The target is a glycosyl hydrolase family 65 protein from Streptomycetaceae.

Target sequence: MAGAVDLLQRCYTGLEVRGDALWLDPHLPSALGRLELDLRYRGHWGLVIAVDRRTVTVSLSEDRQEPIRIRLRGTEATIRPGETRHFHL

Starting nanobody, numbered sequentially: QVQLQESGGGLVQPGGSLRLSCAASGTTEYIIDMGWYRQAPGKERELVASIIDGRLKLYAESVEGRFTISRDNVKNTLYLQMNSLKPEDTAMYYCRDNDRGSWGQGTQVTVSS

This is the structural model for those sequences.
Amino acid sequence: MAGAVDLLQRCYTGLEVRGDALWLDPHLPSALGRLELDLRYRGHWGLVIAVDRRTVTVSLSEDRQEPIRIRLRGTEATIRPGETRHFHL
Amino acid sequence: QVQLQESGGGLVQPGGSLRLSCAASGTTEYIIDMGWYRQAPGKERELVASIIDGRLKLYAESVEGRFTISRDNVKNTLYLQMNSLKPEDTAMYYCRDNDRGSWGQGTQVTVSS
Repeated sequence: MAGAVDLLQRCYTGLEVRGDALWLDPHLPSALGRLELDLRYRGHWGLVIAVDRRTVTVSLSEDRQEPIRIRLRGTEATIRPGETRHFHL
Repeated sequence: QVQLQESGGGLVQPGGSLRLSCAASGTTEYIIDMGWYRQAPGKERELVASIIDGRLKLYAESVEGRFTISRDNVKNTLYLQMNSLKPEDTAMYYCRDNDRGSWGQGTQVTVSS
């Protein structure tokens, strides 16, 4: 059961943990307009990824996590606690 | 066998809001994948939104930005908040346990001026 959720999130978001970064390469099937994912990363909740056809939004809760590094289709960014960052696809 | 009971449908004007509920009973096992589907007369039943493992939410393009799926694990109840309703949202709305393939009886939503 947990494996099925992991496959779906990887398939639609391209999510991978590589070294010190989260890699994303989102691809929504044509029937879907939006995906929202609440992740536990490095032992902490509060990382939210939302994908629609034009944007990816990454939100990190304040006070509970160190900054995270992401790679989105070749773009690198650091997201700090309490930050919401928008990326155009 | 899981039993699903939808409620909250009704008649509403365009631009209005409704909140659908689906109470699940008849199982002690956690239902991982639950969703809302809808069927208008003469059309195929289609996915509206699903929530998987309480943390992955998927929305059809036709409802993106207007509908929000959520779940209360204590009450074992699935919700669909429907905002900015349009006449094309008129349909019978069904709750589904996607793990087992079980359907509720449906609740009618009619959006008309």

All structures and binding effects here are predicted by computation, not measured in a laboratory.

## Round 1

The binder's Asp53 touches target Val5, while its Arg55 hydrogen-bonds to target Gln9 and rests against Asp38 and Trp45. What's the verdict on aspartate 53 to tryptophan with arginine 55 to aspartate?

Prediction: Unfavourable, with weaker binding. Trp53 still touches Val5, but Asp55 keeps only a backbone hydrogen bond to Asp38, whose negative charge may repel it.

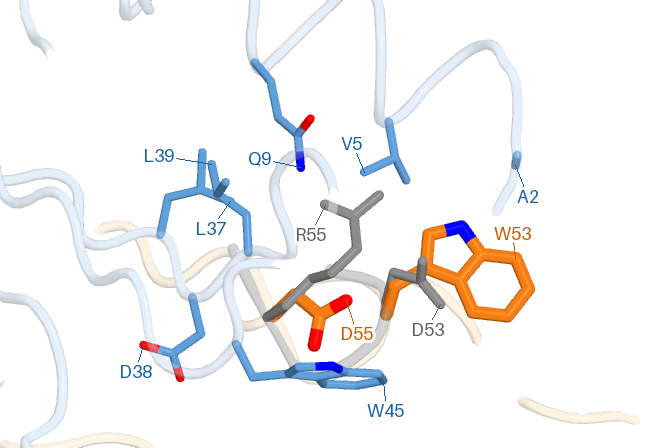
Aspartate 53 to tryptophan and arginine 55 to aspartate near target Val5, Asp38 and Trp45, with old side chains gray, new ones orange and target residues blue. The close-ups each come from a single predicted structure, whose polar contacts are dashed; a bond that most other predictions lack is treated as absent in the text.

## Round 2

Beside Arg55, binder Leu56 nestles against target Leu8, Leu35 and Leu37. If the working design, still the starting sequence, acquires arginine 55 to alanine and leucine 56 to proline, which way does binding move?

Prediction: Sharply downward, most likely. No reliable complex emerges. Proline may distort the binder's backbone pairing with the target, while alanine offers little packing.

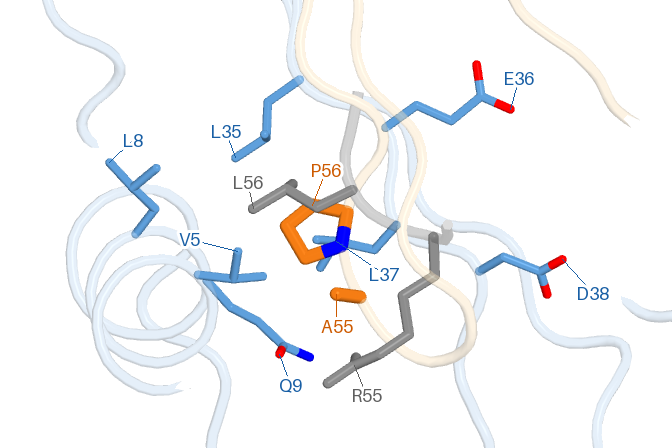
Arginine 55 to alanine and leucine 56 to proline near target Leu8, Leu35 and Leu37.

## Round 3

Binder Thr28, Met34 and Gly54 make no consistent target contact. Would a variant with threonine 28 to aspartate, methionine 34 to isoleucine and glycine 54 to aspartate be preferred over the working design?

Prediction: No; they bind about equally. The replacements also make no lasting contact, which probably explains it. None is kept.

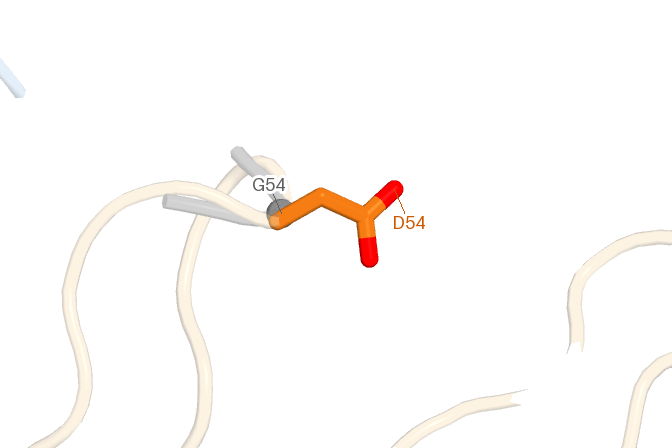
Glycine 54 to aspartate, with no target residue close enough to draw.

## Round 4

Binder Ile32 touches target Met1, Asp53 touches target Val5, and Lys57 pairs its backbone with target Glu36. Would isoleucine 32 to leucine, aspartate 53 to asparagine and lysine 57 to arginine alter binding?

Prediction: Yes, it strengthens, and all three join the working design. Leu32 and Asn53 keep their predecessors' contacts. Arg57 adds packing on Glu36 and salt bridges to target Glu36 and Asp38. Its broad charged tip plausibly spans both acids, though its contribution is not isolated.

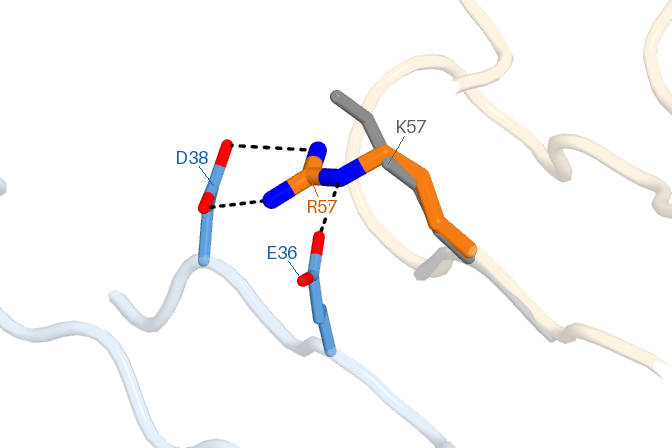
Lysine 57 to arginine beside target Glu36 and Asp38.

## Round 5

Binder Leu32 touches target Met1, Arg57 bridges the two acids, and Leu58 contacts target Tyr12, Leu32 and Leu35. Would a variant with leucine 32 to glutamate, arginine 57 to lysine and leucine 58 to isoleucine beat the working design?

Prediction: Probably not; it falls short. Glu32 still touches Met1, but Lys57 loses both salt bridges and Ile58 reaches only the target's Leu32. Either loss could matter.

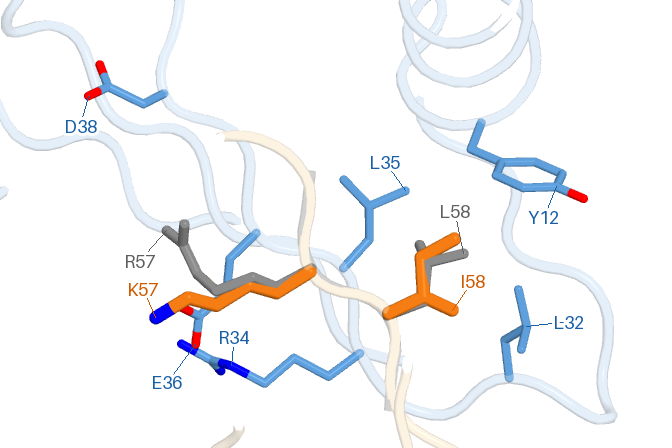
Arginine 57 to lysine and leucine 58 to isoleucine near target Tyr12, Leu35, Glu36 and Asp38.

## Round 6

Binder Ile52 sits against target Val5, and Arg55 now contacts only target Trp45 and the Asp38 backbone. What's the verdict on isoleucine 52 to leucine with arginine 55 to threonine?

Prediction: Favourable: binding improves, and both are kept. Leu52 stays on Val5, while Thr55 retains both contacts and adds packing against Asp38. Binder Leu56 also reaches target Gln9, and binder Glu61 regains a backbone bond to target Ala31. The pair may let the loop settle more snugly.

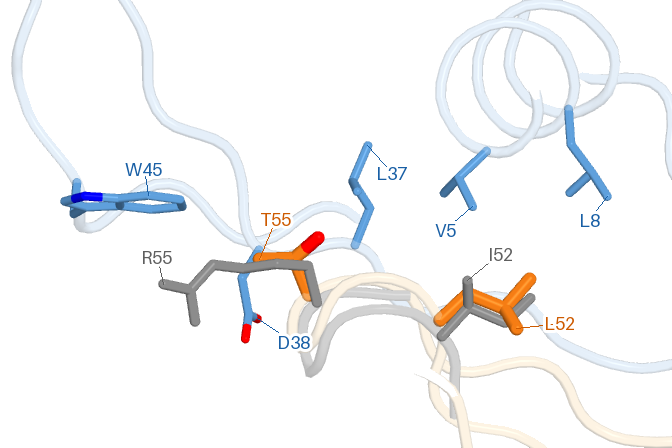
Isoleucine 52 to leucine and arginine 55 to threonine near target Val5, Asp38 and Trp45.

## Round 7

Binder Thr55 lies against target Asp38 and Trp45. Tyr59 rests on target Arg34 and forms backbone bonds with Gly33 and Arg34. With threonine 55 to isoleucine and tyrosine 59 to glutamate, which way does binding move?

Prediction: Downward, most likely. Both positions keep their contacts, and Glu59 even adds a salt bridge to Arg34. However, binder Glu64 leaves Gly33 and Arg34, and binder Leu56 leaves target Gln9, perhaps outweighing that gain.

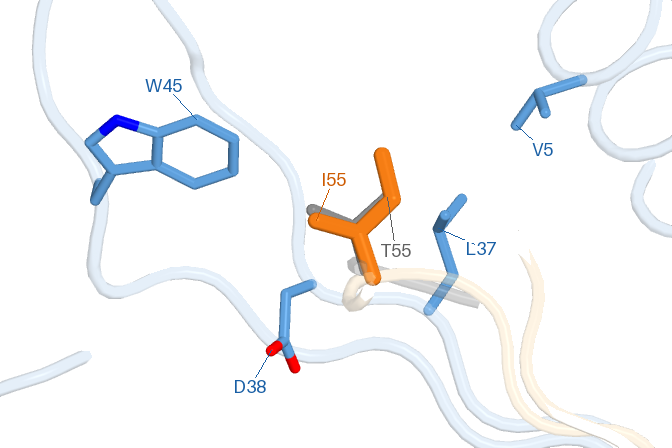
Threonine 55 to isoleucine near target Asp38 and Trp45.

## Round 8

Binder Leu56 touches target Gln9, Leu35 and Leu37, while Leu58 touches target Leu32 and Leu35. Would leucine 56 to phenylalanine with leucine 58 to asparagine be preferred?

Prediction: No, the working design binds far better. Phe56 trades Gln9 for target Leu8 and Tyr12, and Asn58 loses Leu35. A polar amide probably suits this hydrophobic patch poorly, and the ring may crowd it.

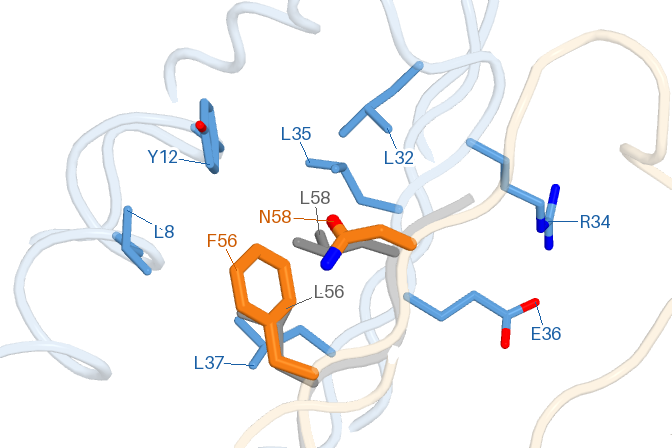
Leucine 56 to phenylalanine and leucine 58 to asparagine near target Leu8, Tyr12, Leu32 and Leu35.

## Round 9

Binder Asp33 grazes target Val5, Thr55 contacts target Asp38 and Trp45, and Arg57 bridges Glu36 and Asp38. Would aspartate 33 to asparagine, threonine 55 to arginine and arginine 57 to glutamate alter binding?

Prediction: Yes, it weakens greatly, leaving no dependable pose. The likeliest cause is Glu57, which would put a negative charge against two target acids.

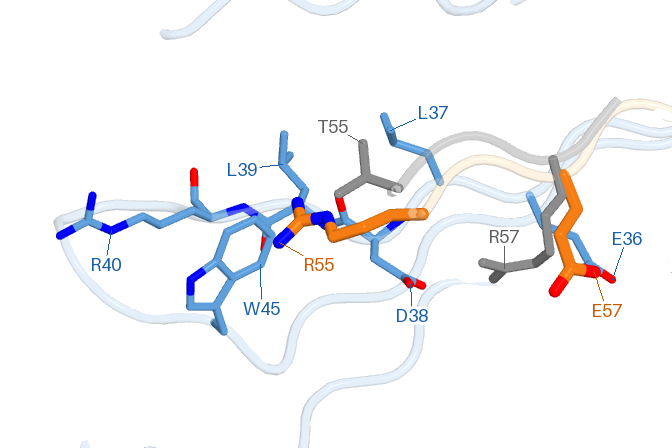
Threonine 55 to arginine and arginine 57 to glutamate, overlaid on the earlier pose near target Glu36, Asp38 and Trp45.

## Round 10

Binder Leu52 presses on target Val5, Gly54 skims target Asp38, and Arg57 holds its salt bridges. Would a variant with leucine 52 to valine, glycine 54 to histidine and arginine 57 to serine beat the working design?

Prediction: Probably not; it falls far short. Val52 only brushes Val5, His54 adds no firm contact, and Ser57 keeps just its backbone bond. Valine and serine both seem too short, and serine lacks the charge.

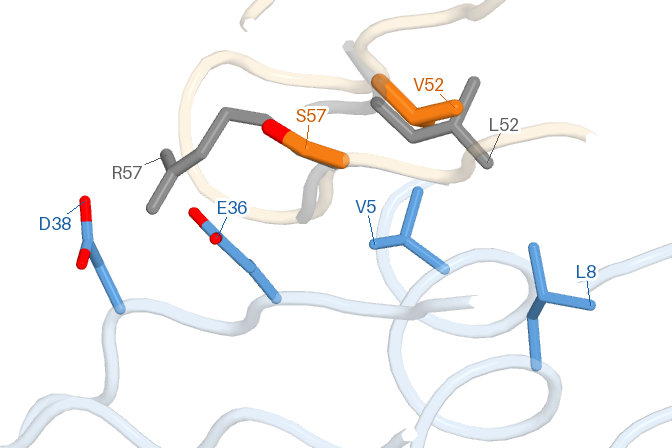
Leucine 52 to valine and arginine 57 to serine near target Val5, Glu36 and Asp38.

## Round 11

Binder Gly54 lies at the edge of target Asp38, which Arg57 bridges along with Glu36. What's the verdict on glycine 54 to aspartate with arginine 57 to lysine?

Prediction: Unfavourable, with weaker binding. Asp54 makes no lasting contact, and Lys57 forms neither salt bridge. Since Asp54 appeared harmless in round 3, lysine is the stronger suspect: positive charge alone seems insufficient.

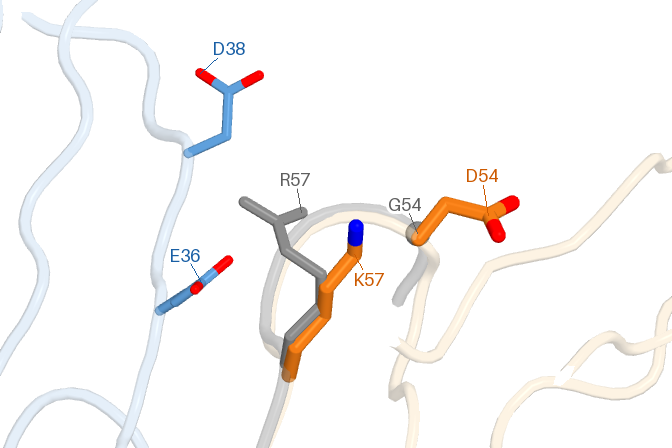
Glycine 54 to aspartate and arginine 57 to lysine near target Glu36 and Asp38.

## Round 12

Binder Asp33 grazes target Val5, and Asn98, in CDR3, has no regular contact. If the working design acquires aspartate 33 to asparagine and asparagine 98 to aspartate, which way does binding move?

Prediction: Upward, most likely, and both are carried forward. Asn33 brushes target Met1 and Val5, and Asp98 brushes Met1. Such faint contacts do not explain the gain.

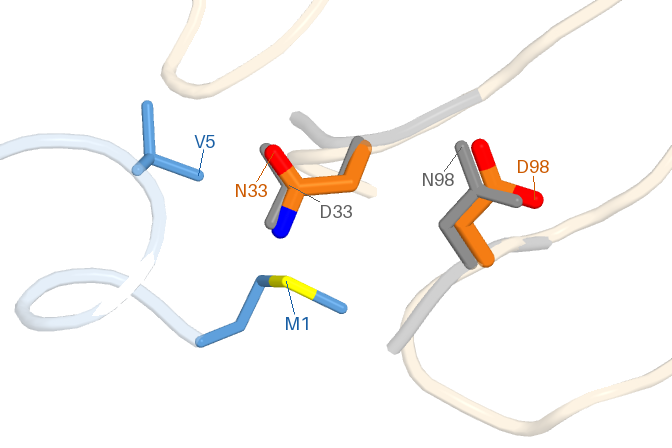
Aspartate 33 to asparagine and asparagine 98 to aspartate near target Met1 and Val5.

## Round 13

Binder Leu56 contacts target Leu35 and Leu37, Leu58 contacts target Leu32 and Leu35, and Asp98 skims target Met1. Would leucine 56 to methionine, leucine 58 to glutamate and aspartate 98 to proline be preferred?

Prediction: No, the working design binds better. Met56 adds target Gln9, but Glu58 loses Leu35 and Pro98 leaves Met1. A charge among the target's leucines is probably costly.

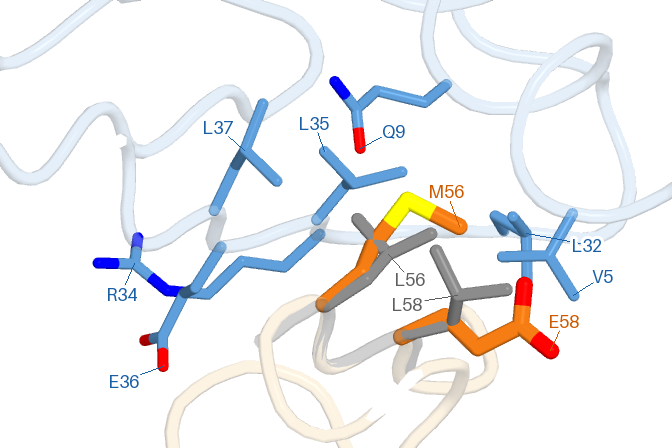
Leucine 56 to methionine and leucine 58 to glutamate near target Gln9, Leu32, Leu35 and Leu37.

## Round 14

Binder Thr55 rests on target Asp38 and Trp45, and Tyr59 on target Arg34 and Glu36. Would threonine 55 to asparagine with tyrosine 59 to lysine alter binding?

Prediction: Yes, it weakens greatly. Asn55 gains a hydrogen bond to the Asp38 backbone but loses Trp45. Lys59 gives up the ring's packing and brings positive charge near Arg34, which likely repels it.

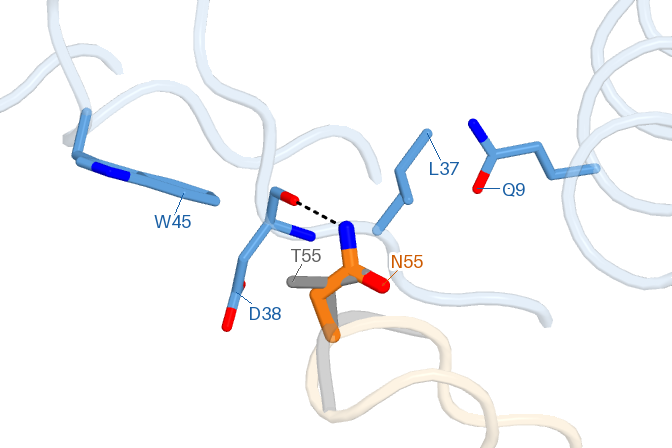
Threonine 55 to asparagine near target Asp38 and Trp45.

## Round 15

Binder Arg57 engages target Glu36 and Asp38, while Asp98 lightly touches target Met1. Would a variant with arginine 57 to glycine and aspartate 98 to phenylalanine beat the working design?

Prediction: Probably not; it falls far short, with no convincing complex. Glycine cannot form the salt bridges and may loosen the paired backbone, though Phe98 could contribute too.

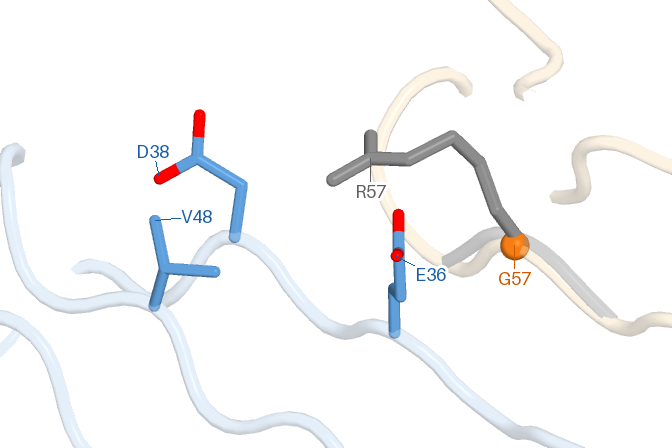
Arginine 57 to glycine near target Glu36 and Asp38.

## Round 16

Binder Thr55 contacts target Asp38 and Trp45, Arg57 bridges the acids, and Asp99 grazes target Met1. What's the verdict on threonine 55 to arginine, arginine 57 to lysine and aspartate 99 to threonine?

Prediction: Unfavourable, with weaker binding. Arg55 trades its packing for a salt bridge to target Asp6 and a hydrogen bond to target Gln9, while Thr99 leaves Met1. The new bonds apparently cannot offset the losses, which again include both bridges at position 57.

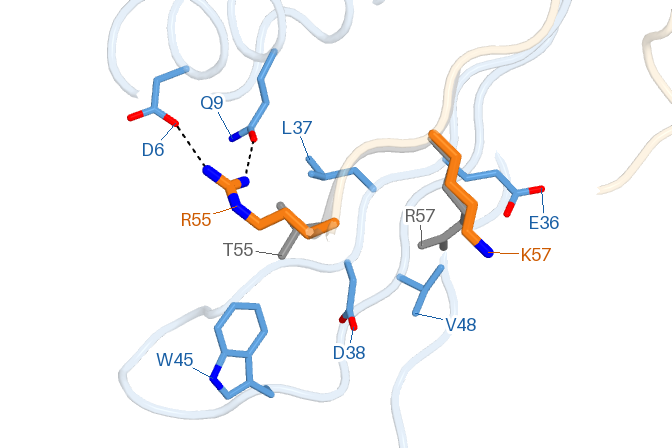
Threonine 55 to arginine and arginine 57 to lysine near target Asp6, Gln9, Glu36 and Asp38.

## Round 17

Binder Asn33 brushes target Met1 and Val5, and Tyr59 lies on target Arg34 and Glu36. With asparagine 33 to methionine and tyrosine 59 to glutamate, which way does binding move?

Prediction: Downward, most likely. Met33 packs against Val5, but Glu59 loses Glu36 and forms no salt bridge this time. As in round 7, binder Glu64 leaves target Gly33 and Arg34, suggesting that tyrosine helps seat this end of the interface.

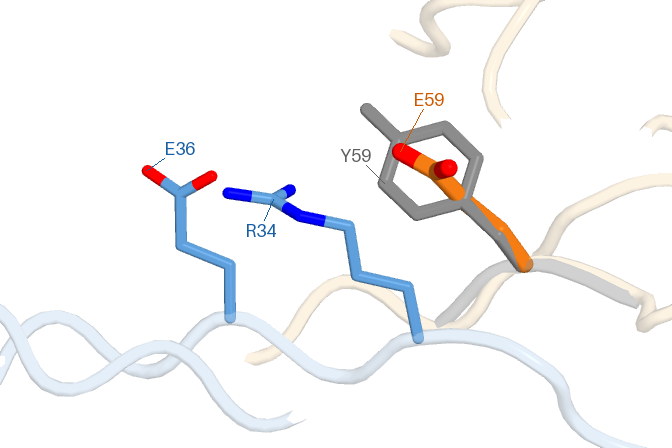
Tyrosine 59 to glutamate beside target Arg34 and Glu36.

## Round 18

Binder Asn33 skims target Met1 and Val5, and Leu52 sits firmly on Val5. Would asparagine 33 to lysine with leucine 52 to phenylalanine be preferred?

Prediction: No, the working design binds better. Lys33 loses its light contacts, while Phe52 adds target Leu8. The contacts offer no clear explanation.

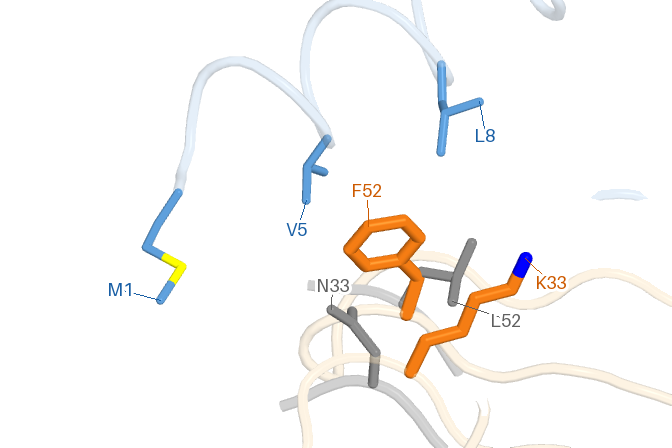
Asparagine 33 to lysine and leucine 52 to phenylalanine near target Met1, Val5 and Leu8.

## What the target wants

The best design comes from round 12. It combines Leu32, Asn33, Leu52, Asn53, Thr55, Arg57 and Asp98, and is predicted to bind far better than the start, with a confidently modelled interface.

Final sequence: QVQLQESGGGLVQPGGSLRLSCAASGTTEYILNMGWYRQAPGKERELVASILNGTLRLYAESVEGRFTISRDNVKNTLYLQMNSLKPEDTAMYYCRDDDRGSWGQGTQVTVSS

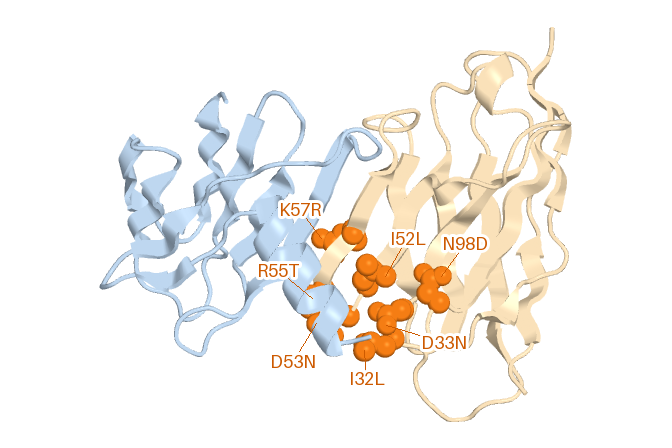
The final complex, with the target pale blue, the binder pale orange and side chains that differ from the start as orange spheres.

The predictions favor a CDR2 that pairs its backbone, at positions 55, 57 and 59, with the target strand running from Gly33 to Asp38. Framework Glu61 extends the interface with a salt bridge to target Arg53.

Although substitutions always came in groups, the clearest preference is for arginine at binder position 57, bridging target Glu36 and Asp38. The models also favor leucines at 56 and 58 against the target's leucine patch, tyrosine at 59 over target Arg34, compact threonine at 55 against target Trp45, and leucine at 52 on the target helix at Val5.

They argue against replacing Arg57, even with lysine, and against proline at 56, polar residues at 58, and charged residues at 55 or 59. An extra contact is a poor bargain when established ones are lost.